A binder for this site on the DUF3846 domain-containing protein from Anaerotruncus colihominis faces a mixed surface. Exposed aromatic and aliphatic side chains lie beside carboxylates and amides, so covering the nonpolar groups risks stripping water from their polar neighbors. The starting design is a helical minibinder of 72 residues. Every structure and binding effect described here is a computed prediction, not a measurement.

Target sequence: MKMRILKVEPGQAPYVKDIPNTLESIQEEVGGGFFEQLYVGNGIILCCNDEGKLNGMEPNRRFDNDIIFGPFFLVGDSGFGDFISLTDKQLARGMEAFVALGQSTGN

Starting binder sequence: MKIKPGQSNKEIAEKLQYQIRALRGVPDKFVLELIPQLRKFVKENEGYFSDEDLKEIYKELNEIEEEYKARQ

Structure prediction before any mutation:
């Protein structure tokens, strides 16, 4: 079963992608290795590499007074401990939040 | 984060213990898949950890694994 995510890569505009809801797929999308979850609000979870900076990945976007390194994605929070597809409203919100490229949110 | 001289082993151990504690926040279905990956990481990097840290790391991994197996 696939879930709809918003993928954000360094230097690129966010884009919609469908991925399997499996550990292997999630680890691949964050550049390999372990992932970390950050809560964005509005039922949205941000998944990123837990060692992005240490693994030598490039800076991607600023979030919550920090810098996320490497590729990351947004996914829906089921409220029951699993990931689900983003809704159209959540996708639009994620697009607006991360349309700016690089480390700045002001472009 | 870059490895710092004189602090690298402690930083690696602290990050690993944080990652083990964070298992309780991921979808339950992934916890038992992640445990073997973490055990492999610990085994491949044993030289970075004191005997005391290794014992605590394996104890934490065993406890979480048993907890989540009981949930099946």

Substitutions are always in the binder. Each variant is compared with the parent sequence, the best design up to that point.

## Variant 1

Helix 2 receives Phe30 to His, Glu33 to Ala and Leu38 to His. Phe30 nestles among target Asn21, Thr22, Leu23, Ile26 and Phe83, while Glu33 rests on target Leu23 and Leu38 on target Phe34. The combination is predicted to be severely damaging, and no reliable complex emerges. Polar histidines may suit these nonpolar surfaces poorly, though no single substitution can be blamed.

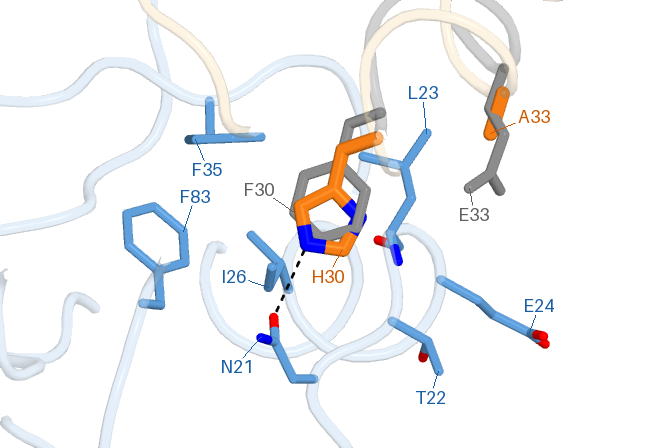
Phe30 to His and Glu33 to Ala near target Leu23, Ile26 and Phe83, with old side chains gray, new ones orange and target residues blue. Here and below, any dashes link polar atoms that lie close in one sampled model; some don't hold up in repeat predictions, and the text doesn't count them.

## Variant 2

This variant combines Ile3 to Pro, Phe30 to Met and Leu38 to Ile. Ile3 only grazes target Leu54, whereas the other two cover the patches around target Leu23 and Phe34. The set is predicted to be tolerated, with no clear gain, so the parent stays. Pro3 makes no lasting contact, Met30 retains target Thr22, Leu23, Ile26 and Phe83, and Ile38 still meets target Phe34. Flexible, nonpolar methionine can probably fill much the same space as the ring.

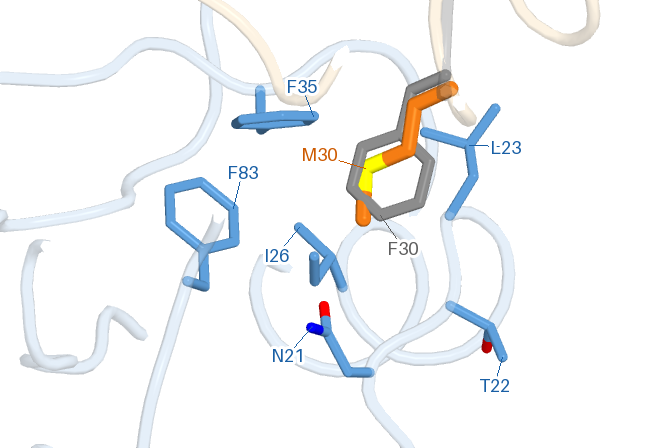
Phe30 to Met among target Thr22, Leu23, Ile26 and Phe83.

## Variant 3

Gly25 to Ile alters a helix 1 residue whose backbone hydrogen-bonds to target Gln37. The substitution is predicted to be advantageous and joins the parent sequence. Ile25 merely brushes that glutamine, but binder Tyr18 now lies against target Glu36. The benefit may be indirect, with a less flexible backbone settling the helix against the target's strand.

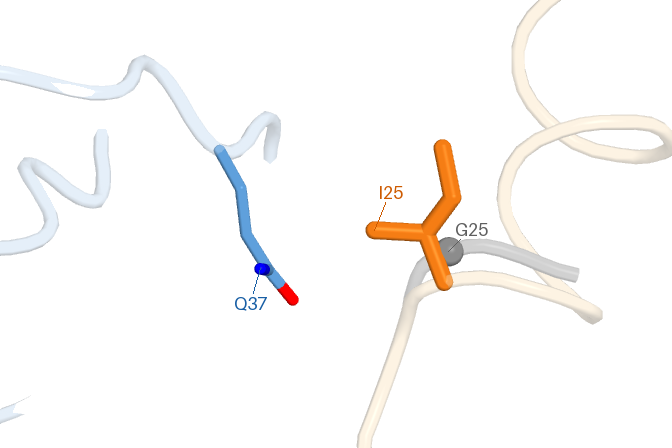
Gly25 to Ile beside target Gln37.

## Variant 4

Phe30 to Tyr adds a hydroxyl to the ring held by target Leu23, Ile26 and Phe83. Alone, this is predicted to be highly damaging, leaving no dependable binding arrangement. The pocket plausibly accommodates the extra polar group badly.

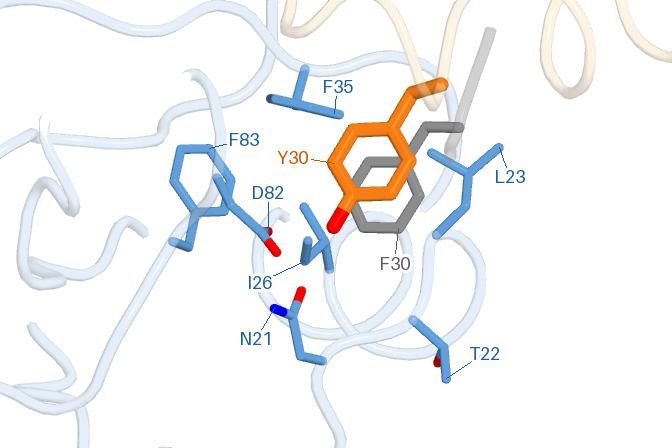
Phe30 to Tyr near target Asn21, Leu23, Ile26 and Phe83.

## Variant 5

The substitutions are Phe30 to Arg, Glu33 to Phe and Phe41 to Leu, all in helix 2. The first two original residues share target Leu23, and Phe41 lightly touches target Phe34. A heavily damaging effect is predicted, and the binder finds no convincing placement. Burying a charge at position 30 is a likely cost, although the other substitutions may contribute.

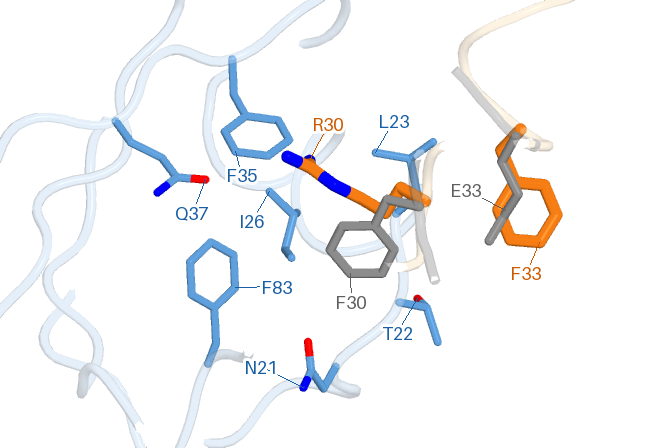
Phe30 to Arg and Glu33 to Phe, overlaid on the parent's pose near target Leu23, Ile26 and Phe83.

## Variant 6

Gln19 to Ser shortens a helix 1 side chain that leans on target Phe34 and hydrogen-bonds to target Asp50 and the backbone of target Phe35. The change is predicted to be damaging. Serine keeps only the Asp50 bond. Binder Tyr18 gains a hydrogen bond to target Glu36 and packing shifts nearby, but binder Lys29 loses its bond to the target Asn21 backbone. Glutamine's reach seems necessary to engage all its partners together.

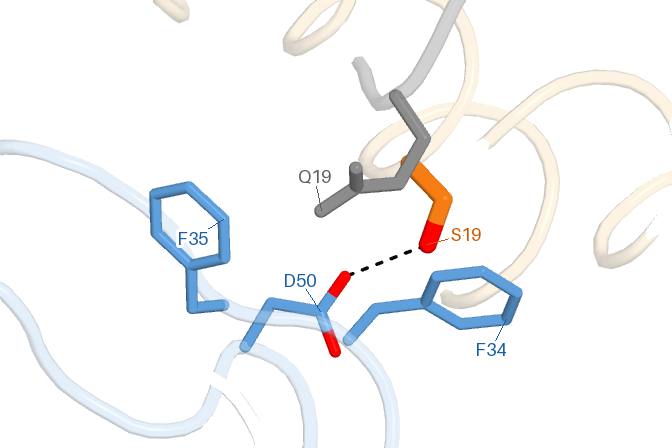
Gln19 to Ser with target Phe34, Phe35 and Asp50.

## Variant 7

Phe30 to Leu puts an aliphatic side chain in place of the ring that spans target Asn21, Thr22, Leu23, Ile26 and Phe83. The substitution is predicted to be strongly damaging. Leu30 reaches only target Leu23 and Phe35. Hydrophobicity alone appears insufficient, since branched leucine misses the Ile26 and Phe83 contacts that the longer methionine preserves.

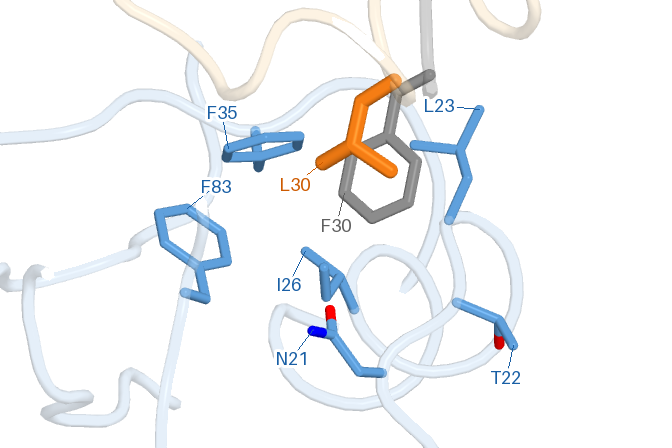
Phe30 to Leu among target Leu23, Ile26, Phe35 and Phe83.

## Variant 8

Here Lys15 to Asn accompanies Pro27 to Ile and Gln37 to Glu. Lys15 forms a salt bridge with target Glu51, and the loop residue Pro27 sits on target Gly81, Asp82 and Phe83. Binder Gln37 hydrogen-bonds to target Gln27 and lies on target Phe34. Together they are predicted to be severely damaging, with no trustworthy complex. A looser loop or added negative charge facing an acidic target could each be responsible.

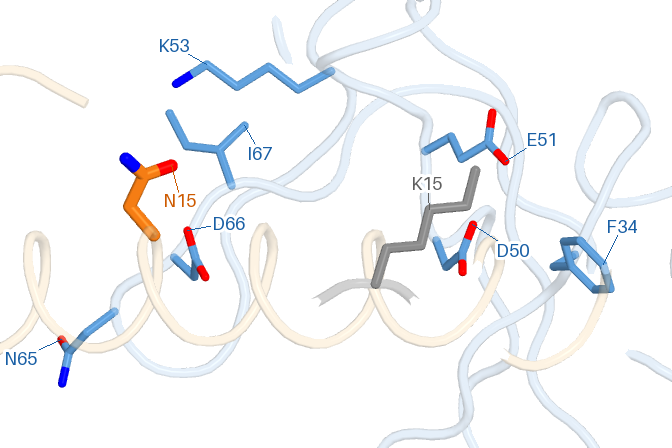
Lys15 to Asn, overlaid on the parent's pose near target Asp50, Glu51 and Lys53.

## Variant 9

Gln37 to Thr changes only the helix 2 residue that links target Gln27 and Phe34. The prediction is again strongly damaging, and the binder's position becomes uncertain. Threonine is probably too short to serve both partners, and its β-branching is less favorable in a helix.

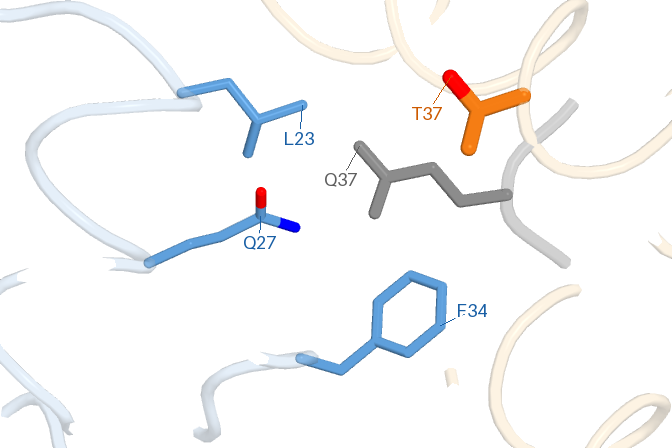
Gln37 to Thr near target Leu23, Gln27 and Phe34.

## Variant 10

Tyr18 to Met, Gln19 to Ile and Leu38 to Met are introduced together. Tyr18 covers target Glu36, Gln19 joins target Phe34, Phe35 and Asp50, and Leu38 adjoins that same Phe34. This trio is predicted to be damaging. Met38 keeps its contact and binder Met1 reaches target Glu51, but Met18 disengages and Ile19 only skims target Phe34, Asp50 and Glu51. Lost hydrogen bonds at position 19 would fit the serine result, though the loss of Tyr18 may also matter.

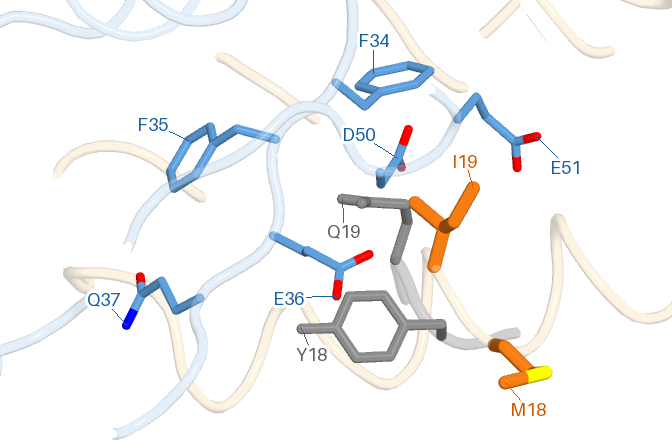
Gln19 to Ile and Tyr18 to Met near target Phe34, Phe35, Glu36 and Asp50.

## Variant 11

Lys15 to Arg and Asp53 to Glu accompany Phe30 to Tyr. Lys15 pairs with target Glu51, Phe30 occupies its pocket, and Asp53 in helix 3 has no persistent partner. The result is predicted to be very damaging. Arg15 preserves the salt bridge, Glu53 stays free, and Tyr30 fits the pocket while hydrogen-bonding to target Asn21. These contacts do not explain the decline, but tyrosine's effect on its own makes it the likely cause.

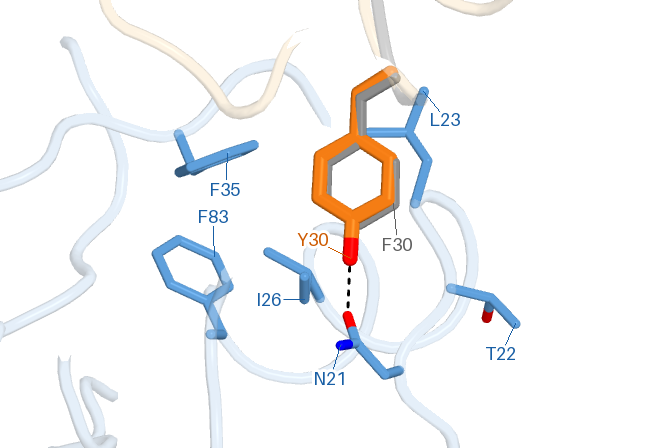
Phe30 to Tyr among target Asn21, Thr22, Leu23, Ile26 and Phe83.

## Variant 12

This variant carries Tyr18 to Gln, Pro27 to Glu and Lys29 to Gln. Tyr18 contacts target Glu36, and Pro27 the target loop from Gly81 to Phe83. Lys29 forms a salt bridge with target Asp82 and a hydrogen bond to the target Asn21 backbone. The combination is predicted to be deeply damaging and yields no credible pose. Removing a positive charge and adding a negative one beside Asp82 may turn attraction into repulsion, though neither change is isolated.

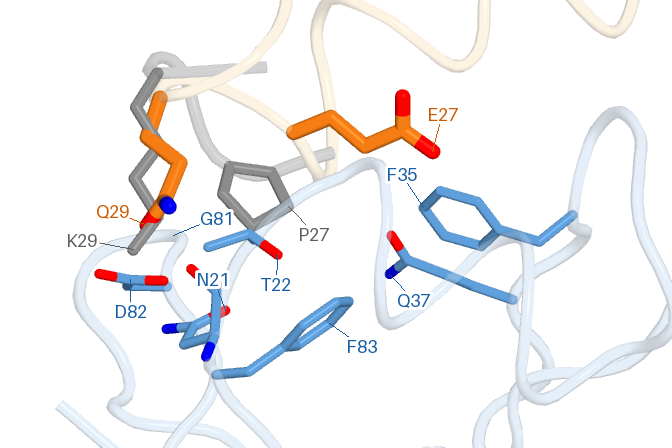
Pro27 to Glu and Lys29 to Gln, overlaid on the parent's pose near target Asn21, Asp82 and Phe83.

## Variant 13

Lys10 to Arg, Lys15 to Val and Glu44 to Asp come next. Only Lys15 engages the target, through packing and a salt bridge with Glu51. The set is predicted to be advantageous, and all three enter the parent sequence. Val15 still packs against target Glu51, while Arg10 and Asp44 make no stable contact. The salt bridge thus looks dispensable, perhaps because exposed ion pairs gain little over hydration, but credit cannot be assigned to one substitution.

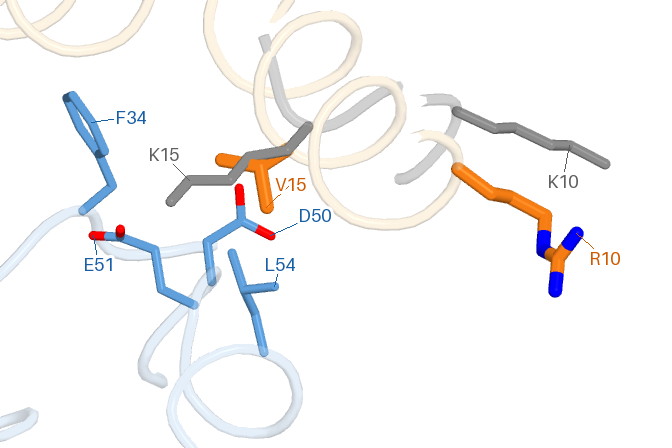
Lys15 to Val and Lys10 to Arg, with target Phe34, Asp50, Glu51 and Leu54.

## Variant 14

Val15 to Lys is combined with Lys4 to His and Glu56 to Gln. Val15 rests on target Glu51, and the other two have no regular partner. A damaging outcome is predicted. Lys15 touches target Glu51 without a salt bridge, and Gln56 remains free. His4 hydrogen-bonds to target Glu51 and the Leu54 backbone and packs against target Leu54 and Asn55, with binder Met1 and Lys2 also engaging. Meanwhile binder Tyr18 loses target Glu36 and Gln37, and binder Gln19 leaves target Phe34, suggesting that the N-terminal contacts compete with those of helix 1.

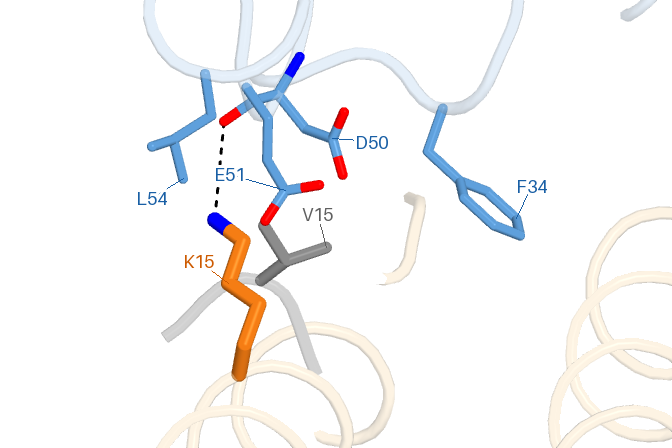
Val15 to Lys near target Phe34, Asp50, Glu51 and Leu54.

## Variant 15

Ser8 to Thr affects a helix 1 residue with no sustained target contact. It is predicted to be tolerated, essentially neutral, and is not retained. Thr8 also stays clear of the target, which probably explains the indifference.

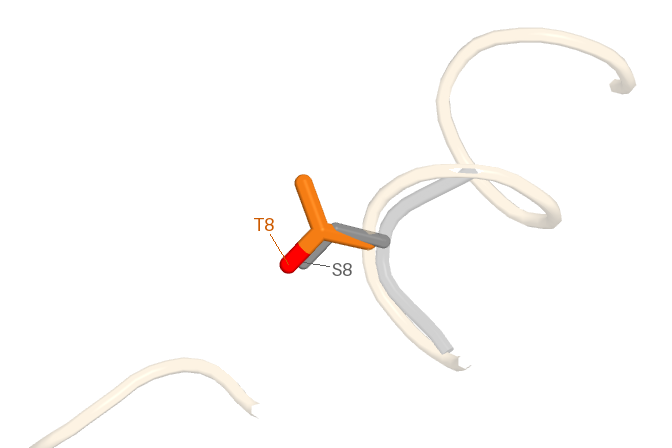
Ser8 to Thr, with no target residue close enough to be drawn.

## Variant 16

Lys4 to His now stands alone, replacing an unengaged residue in the N-terminal loop. It is predicted to be strongly damaging. His4 again contacts target Glu51, Leu54 and Asn55, and binder Met1 and Lys2 join the interface. However, binder Val15 releases target Glu51, and binder Tyr18 again loses target Glu36 and Gln37. The histidine appears sufficient to displace helix 1, trading established contacts for less useful ones.

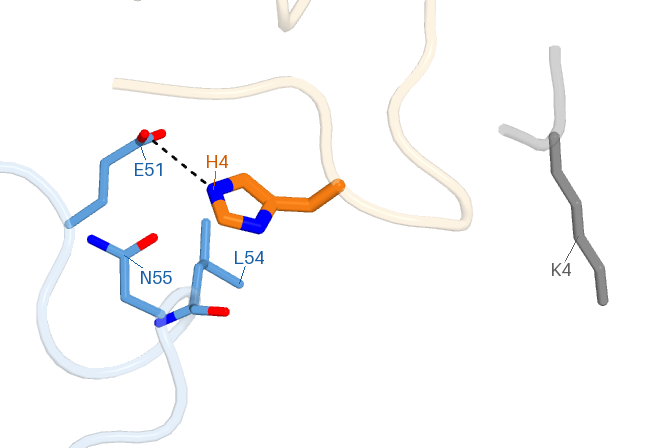
Lys4 to His near target Glu51, Leu54 and Asn55, with the parent overlaid on the new pose.

## The final design and what the target favors

The best design is variant 13, which carries Lys10 to Arg, Lys15 to Val, Gly25 to Ile and Glu44 to Asp. It is predicted to be far better than the starting design, with a confidently modelled interface.

Final binder sequence: MKIKPGQSNREIAEVLQYQIRALRIVPDKFVLELIPQLRKFVKDNEGYFSDEDLKEIYKELNEIEEEYKARQ

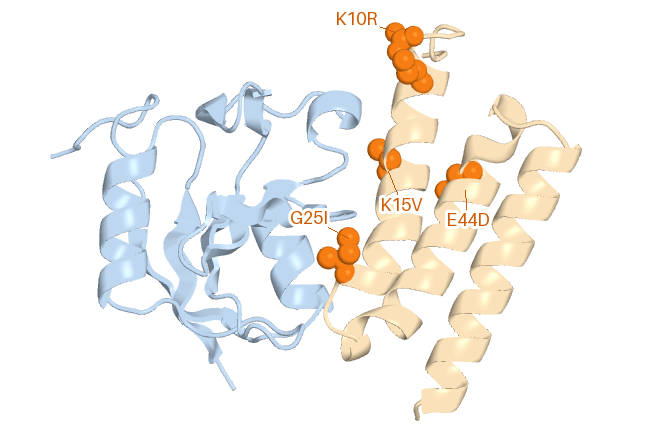
The final complex, with the target pale blue, the binder pale orange and side chains that differ from the start as orange spheres.

The predictions favor a long, nonpolar side chain at binder position 30 that reaches target Leu23, Ile26 and Phe83. Phenylalanine serves, and methionine is tolerated in the one combination tried. Target Phe34 is covered by binder Leu34, Leu38 and Phe41, along with Gln19 and Gln37. Both glutamines appear valuable for combining packing with hydrogen bonds, Gln19 to target Asp50 and the Phe35 backbone, and Gln37 to target Gln27.

Around these anchors, the models favor keeping binder Tyr18 against target Glu36, and binder Pro27 and Lys29 beside target Asp82, although these residues are changed only in combinations. Isoleucine is preferred to glycine at position 25, and valine suffices at position 15 without a salt bridge. The predictions argue against tyrosine or leucine at position 30, shortening either glutamine, and histidine at position 4, whose new contacts come at the expense of helix 1. Less certainly, they also disfavor histidine or arginine at position 30 and added negative charge near target Asp82.